The target is a heavy-metal-associated domain-containing protein from an Ignavibacteria bacterium.

Target sequence: MKHLLSVISIFLILFSSIDSNAQLKEIIIGVDGFTCSLCAKGVEGQFKALDFVRSVKTDLKNTQFTITLKDNTTVNLKEINEAVTDGGFTVREIIVEGNGKISSIENEAYSVITGNSAVLKLHSVKEEFLMDDNVNFKGKLSEDAKSVTVTEIRKI

Starting minibinder sequence: DEEEQLKFMIARVTTRSLERGKSPERIRRTLMRMIALASPEMRRIGERLIDIVTTILEIIDDILN

Computed backbone of the complex, before any changes:
Amino acid sequence: MKHLLSVISIFLILFSSIDSNAQLKEIIIGVDGFTCSLCAKGVEGQFKALDFVRSVKTDLKNTQFTITLKDNTTVNLKEINEAVTDGGFTVREIIVEGNGKISSIENEAYSVITGNSAVLKLHSVKEEFLMDDNVNFKGKLSEDAKSVTVTEIRKI
Amino acid sequence: DEEEQLKFMIARVTTRSLERGKSPERIRRTLMRMIALASPEMRRIGERLIDIVTTILEIIDDILN
């Protein structure tokens, strides 16, 4: 009994070392080919059906969607793209915003670990960061969803 | 006007899904999600159209396989 409680406590301490603040928070996705408001509602419905999506704001005039992500839920960026293409439309651009931890430096590019998605390589970073720095970043997601061309980044 | 948009949306999604090799079951799921936010009247009409379209697709799939 006492030894079991000690093992459980050690196990809980090890899990508590995971940085839950490092996550993608928002996706802004631009779409080409909108011709009707019901079509836009259709794509909005596709996003809302995803289990990692908290909310969706539709901007028909600018043909874009702002997607707020749930906390501590794995994000599948492929499903975001498929929601658009399954609706019969084309992704124009995907902009992501979130927090991450600097995990490597390679060829003057940083990699960040996010708790809710794959590791992302950051391009166009003008600032200098150190390993394990926590950053907030925003930028354009690559077509393969493995990198972000940063427009904004800051240490947090 | 809204019914015309519904027919257009169903036709577009079905055509693009067939081009990408999606199964009739996958197409039905997508279409049902896409009408979820429509008005109750448009949802009822949409469900009937989706049933017709997916039944035809299932018959064609059975013939080809």
């Amino acid at each position: 009994m006492k030894h079991l409680l000690s093992v459980i406590s050690i196990f809980l301490i090890l899990f508590s070392s995971i940085d839950s603040n490092a996550q993608l928070k928002e996706i802004i996705i631009g779409v080409d080919g909108f011709t009707c408001s019901l079509c836009a509602k259709g794509v909005e419905g596709q996003f809302k059906a995803l289990d990692f999506v908290r909310s969706v704001k539709t901007d028909l005039k600018n043909t874009q969607f702002t997607i707020t992500l749930k906390d501590n839920t794995t994000v599948n960026l492929k499903e975001i793209n498929e929601a658009v293409t399954d609706g019969g439309f084309t992704v124009r651009e995907i902009i992501v915003e979130g927090n991450g931890k600097i995990s490597s430096i390679e060829n003057e590019a940083y990699s960040v670990i996010t708790g809710n998605s794959a590791v992302l390589k950051l391009h166009s970073v003008k600032e200098e960061f150190l390993m394990d720095d926590n950053v907030n970043f925003k930028g354009k997601l690559s077509e393969d969803a493995k990198s972000v061309t940063v427009t904004e980044i800051r240490k947090i | 006007d809204e019914e015309e948009q519904l027919k257009f949306m169903i036709a577009r999604v079905t055509t693009r899904s067939l081009e990408r090799g999606k199964s009739p079951e996958r197409i039905r799921r997508t279409l049902m999600r896409m009408i979820a936010l429509a008005s109750p009247e448009m949802r009822r009409i949409g469900e009937r159209l989706i049933d017709i379209v997916t039944t035809i697709l299932e018959i064609i799939d059975d013939i080809l396989n």

All structures and binding effects described here were predicted by computation, and none was measured.

The first variant combined Q5E and M34L. In the binder's first helix, Gln5 lay against the target's Cys36 and Leu38 and hydrogen-bonded to the Leu38 backbone. In its second helix, Met34 touched the target's Gly42, Gln46 and Gly87. The result was a predicted loss, so the starting design remained the parent sequence. Glu5 traded the old contacts for a hydrogen bond to target Ser37, and Leu34 reached only Gly42. Binder Arg12, Arg33 and Leu37 also lost packing, although Arg33 gained a salt bridge to target Asp86. Either substitution could have loosened the fit.

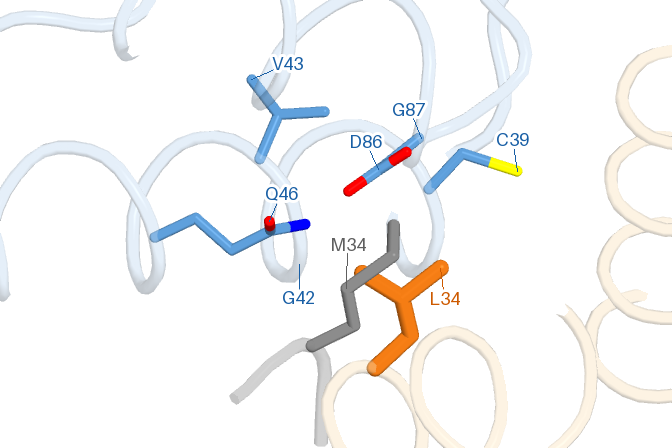
M34L near target Gly42, Gln46 and Gly87, with the old side chain in gray, the new one in orange and target residues in blue. These views use one predicted model apiece and draw its polar contacts as dashes; the text counts only contacts that most of the models share.

F8L and L37F changed Phe8, which rested on target Cys39, and Leu37, which met target Glu44 and Gly45. Predicted binding was essentially unchanged, and neither was kept. Leu8 only grazed the target, while Phe37 settled against its Leu38, Lys41 and Gly42. Binder Arg12 gained contacts as Gln5 and Arg33 lost some, so the effects may have cancelled.

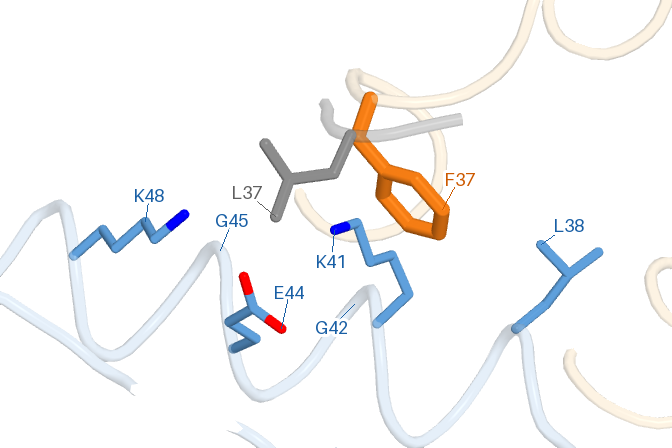
L37F beside target Leu38, Lys41, Gly42, Glu44 and Gly45.

Q5S altered only the glutamine that touched target Cys36 and Leu38. It brought a predicted loss. Ser5 hardly reached either residue, and the backbone hydrogen bond disappeared. Serine is also polar, but it was probably too short to span this gap.

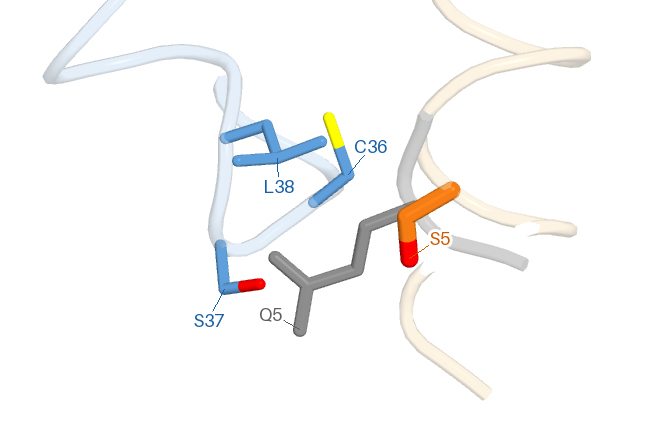
Q5S next to target Cys36, Ser37 and Leu38.

R33Y and M34L replaced neighbors in the second helix: Arg33, which leaned on target Gln46 and Ala49, and Met34, which covered Gly42, Gln46 and Gly87. A large predicted loss followed. The binder could not be placed reliably on the target, leaving no new contacts to interpret. Exchanging two flexible side chains for a ring and a branched chain may have spoiled the fit around Gln46.

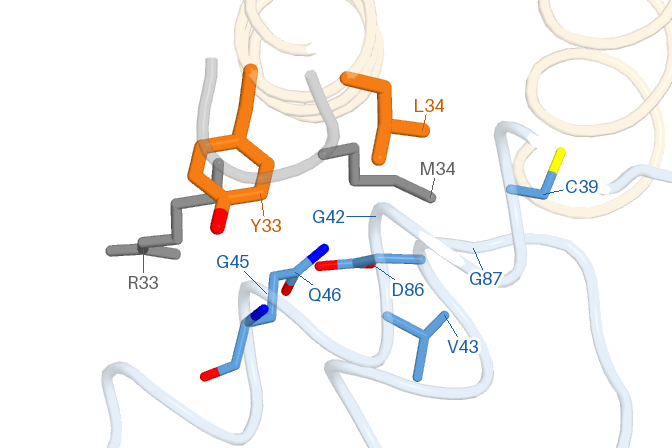
R33Y and M34L with target Gly42, Gln46, Asp86 and Gly87.

Another variant paired M34L with R12W. Binder Arg12 had hydrogen-bonded to the backbone of target Gly88 and lain along Gly88 and Phe89, beside the Gly87 that Met34 touched. The predicted loss was large, with no dependable binding arrangement. A rigid tryptophan might struggle to reproduce arginine's reach to the backbone, though its effect was not isolated.

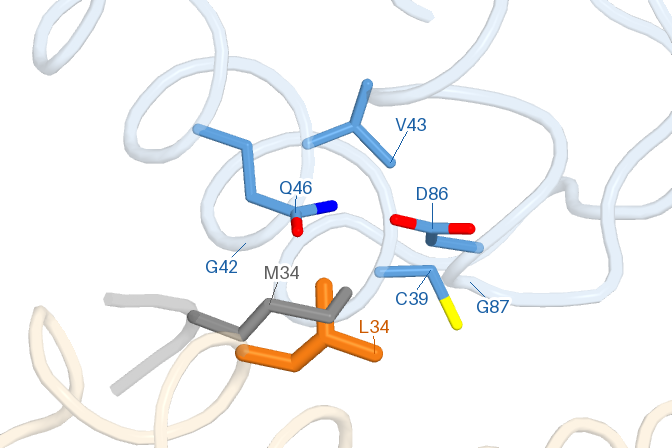
M34L among target Cys39, Gly42, Val43, Gln46 and Gly87.

R26K and R33Y changed Arg26, a second-helix residue salt-bridged to target Asp86, and Arg33, over target Gln46 and Ala49. Together they gave a predicted loss. Lys26 preserved the salt bridge, whereas Tyr33 touched only Ala49. The missing Gln46 contact is a plausible cause, but lysine could also have been a poorer partner for Asp86.

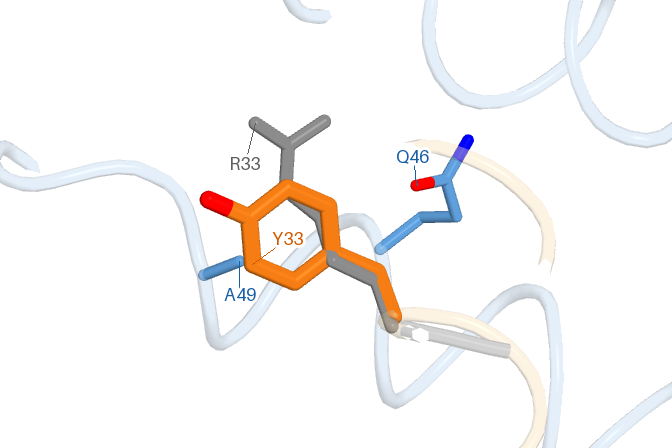
R33Y facing target Gln46 and Ala49.

Q5W and L37Y put aromatic rings where Gln5 had met target Cys36 and Leu38 and where Leu37 had met target Glu44 and Gly45. This produced a large predicted loss, and the binder's position became uncertain. One or both rings may have been too bulky to sit so close to the target's backbone.

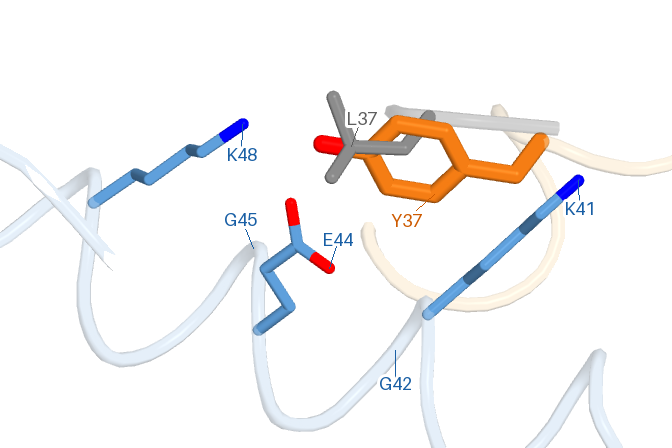
L37Y alongside target Lys41, Glu44, Gly45 and Lys48.

Q5K and R26Q added a positive charge at the contact with target Cys36 and Leu38 and removed the one paired with target Asp86. The outcome was a predicted loss, without a trustworthy model of the complex. Glutamine cannot form a salt bridge, which may have contributed.

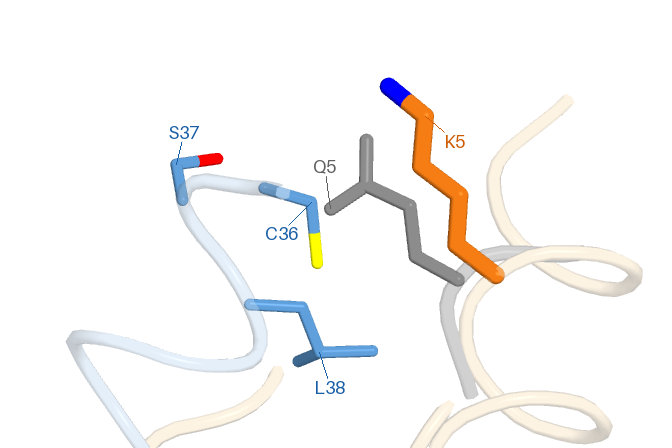
Q5K beside target Cys36, Ser37 and Leu38.

Next came R16K and K22L. Arg16, in the first helix, touched target Gly88 and hydrogen-bonded to its backbone, while Lys22, in a binder loop, only brushed target Asp86. The pair delivered a predicted gain, and this variant became the parent sequence. Lys16 stayed against Gly88 without the hydrogen bond, and Leu22 remained at the margin. These contacts do not explain the improvement.

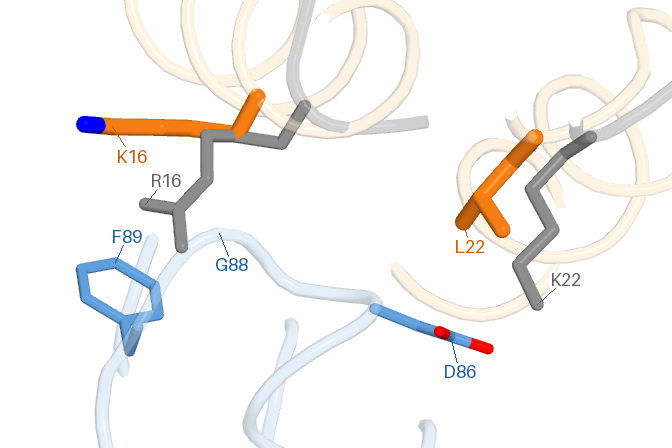
R16K and K22L with target Asp86, Gly88 and Phe89.

M42I changed a methionine in the binder's third helix that had no consistent contact with the target. It yielded a predicted gain and joined the parent sequence. Ile42 made only glancing contact with target Leu38, so the benefit may have been indirect, perhaps through better packing within the binder.

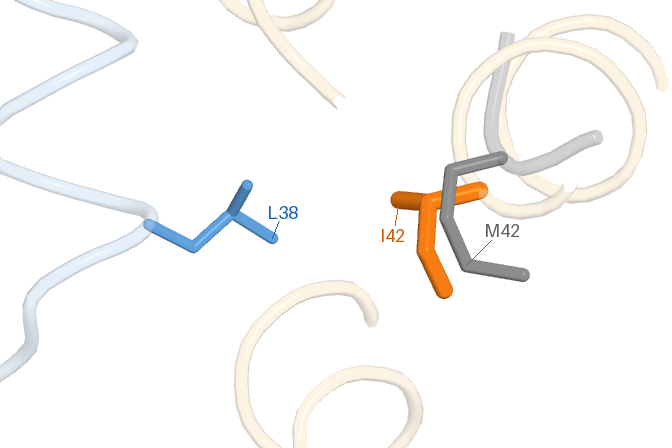
M42I near target Leu38.

Q5E was then combined with M34Q. In the current parent sequence, Gln5 touched target Cys36 and Leu38 and hydrogen-bonded to Ser37 and the backbones of Ser37 and Leu38. Met34 still spanned target Gly42, Gln46 and Gly87. The variant showed a predicted loss. Glu5 retained most of glutamine's contacts, while Gln34 kept Gly42 and hydrogen-bonded to Gln46 but let go of Gly87. Binder Met9, Arg26 and Arg33 also lost contacts. A polar amide may suit this glycine-lined patch less well than methionine.

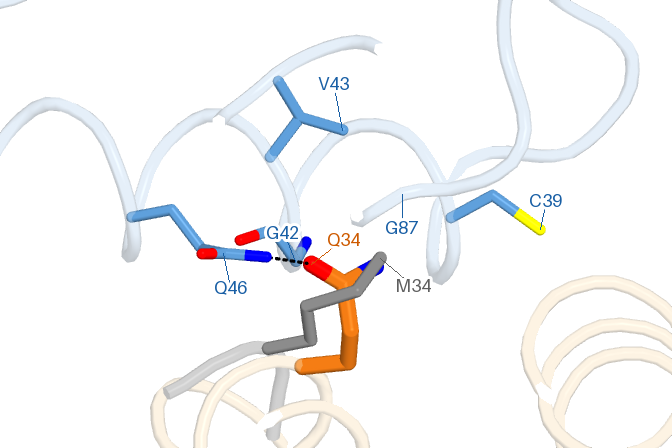
M34Q among target Gly42, Gln46 and Gly87.

R12V and R33F exchanged two arginines for hydrophobic residues, the first at target Gly88 and Phe89 and the second at target Gln46 and Ala49. The predicted loss was large, and no reliable placement emerged. Valine lacks both arginine's length and its side-chain hydrogen bond donors, a likely handicap, although Phe33 may have shared responsibility.

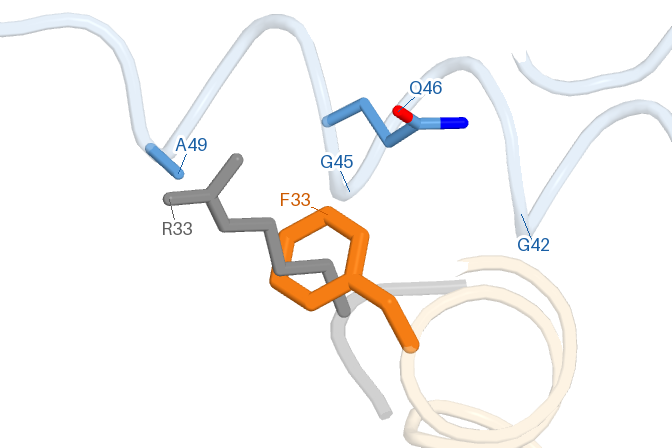
R33F opposite target Gly45, Gln46 and Ala49.

F8Y and L37M altered Phe8, on target Cys39, and Leu37, which by now touched target Lys41 as well as Glu44 and Gly45. Predicted binding stayed about level, so the parent sequence was retained. Tyr8 added packing and a hydrogen bond with target Thr35, and Met37 matched leucine's contacts. Binder Arg33 exchanged its packing for a hydrogen bond to target Gln46. New hydrogen bonds may have brought little because they must displace similar bonds to water.

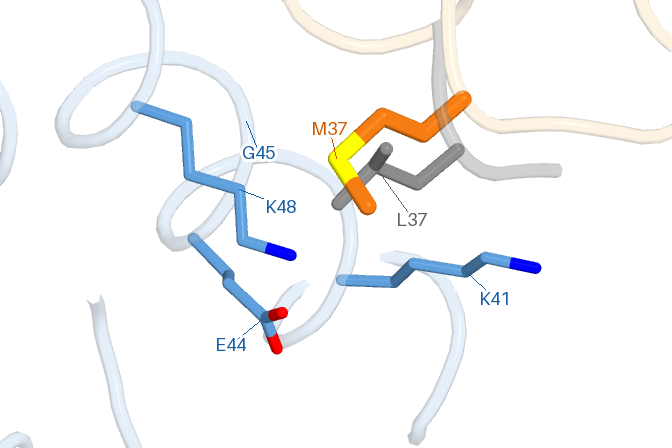
L37M beside target Lys41, Glu44, Gly45 and Lys48.

V13E replaced a first-helix valine that sat against target Gly87. This single substitution caused a large predicted loss and left the binding arrangement unresolved. Glycine has no side chain, so valine had been resting on the target's backbone. Glutamate probably forced a larger, charged group into that tight space, near the like charge of target Asp86.

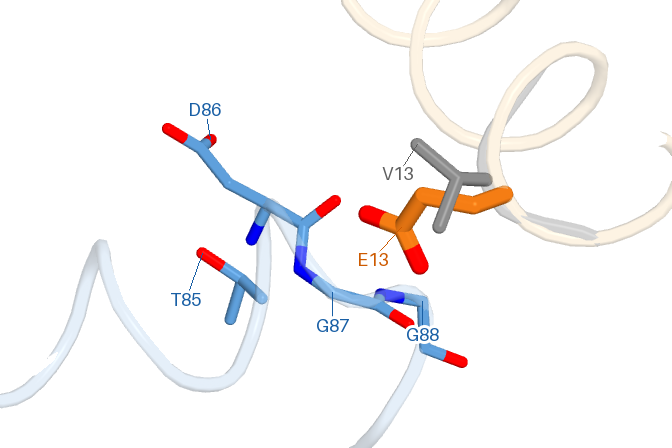
V13E laid onto the parent sequence's pose, with target Thr85, Asp86, Gly87 and Gly88.

L37N and A38M changed the end of the second helix and the adjoining loop, where Leu37 lay on target Lys41, Glu44 and Gly45 and Ala38 scarcely reached target Leu38. The result was a predicted gain, and both entered the parent sequence. Asn37 stayed against Gly45 and hydrogen-bonded to the target's Glu44, Lys48 and Lys41 backbone. Met38 settled onto Leu38, which binder Met9 released, and binder Arg33 gained a hydrogen bond to target Gln46. Asparagine plausibly suited the charged surroundings while methionine supplied hydrophobic reach, but neither was tested alone.

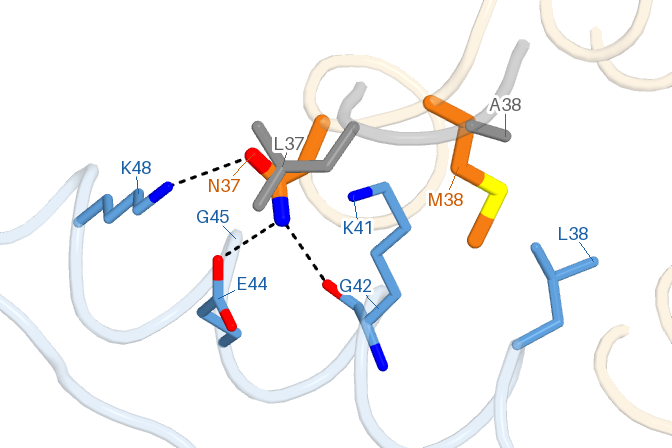
L37N and A38M with target Leu38, Lys41, Glu44, Gly45 and Lys48.

R20F and R26K involved two arginines facing an acidic patch. Binder Arg20 touched and hydrogen-bonded to target Thr85 and formed a salt bridge with Asp86, while Arg26 now paired with both target Glu82 and Asp86. A predicted loss resulted. Phe20 merely skimmed Thr85, and Lys26 held only Asp86. The thinner polar network was the likely cause.

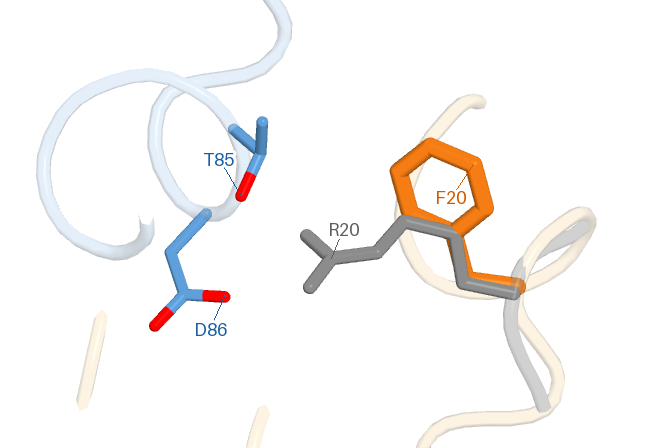
R20F near target Thr85 and Asp86.

Q5E and K16R changed the glutamine bound along target Cys36, Ser37 and Leu38 and restored arginine where Lys16 touched target Gly88. There was no appreciable predicted change, and neither was adopted. Glu5 kept most contacts and Arg16 stayed on Gly88, although binder Arg26 lost target Glu82 and Asn37 lost target Lys48. Unless the substitutions offset each other, both were tolerated, hinting that replacing Met34 drove the earlier losses involving Q5E.

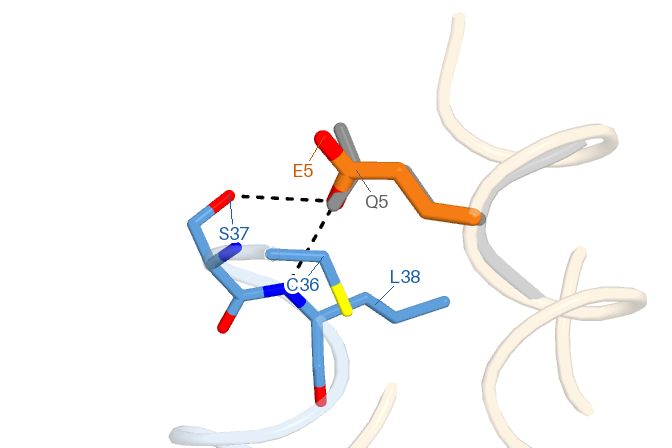
Q5E next to target Cys36, Ser37 and Leu38.

The best design carried R16K, K22L, L37N, A38M and M42I, and showed a large predicted gain over the start.

Final sequence: DEEEQLKFMIARVTTKSLERGLSPERIRRTLMRMIANMSPEIRRIGERLIDIVTTILEIIDDILN

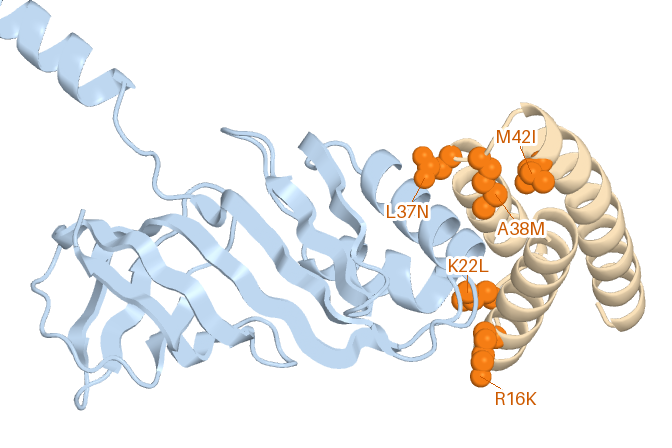
The whole final complex, with the target in pale blue, the binder in pale orange and side chains that differ from the start as orange spheres.

The predictions favor a binder that covers this target's exposed glycines with snug nonpolar side chains: Val13 on target Gly87, and flexible Met34 across Gly42, Gln46 and Gly87. Around them they favor long, basic residues, with Arg12 reaching the target's Gly88 backbone, lysine or arginine at position 16, Arg20 and Arg26 at the target's Glu82, Thr85 and Asp86, and Arg33 over its Gln46 and Ala49. Binder position 5 appears to need a polar side chain long enough to reach the backbone of target Leu38. Asn37 facing the target's charged helix was favored together with Met38 on Leu38, as was Ile42 at the periphery, while position 8 seemed tolerant.

The clearest things to avoid are glutamate at binder position 13 and a side chain as short as serine at position 5. Every variant that replaced Arg12, Arg20, Arg26, Arg33 or Met34 also gave a predicted loss, although those substitutions always came in pairs, leaving their individual costs uncertain.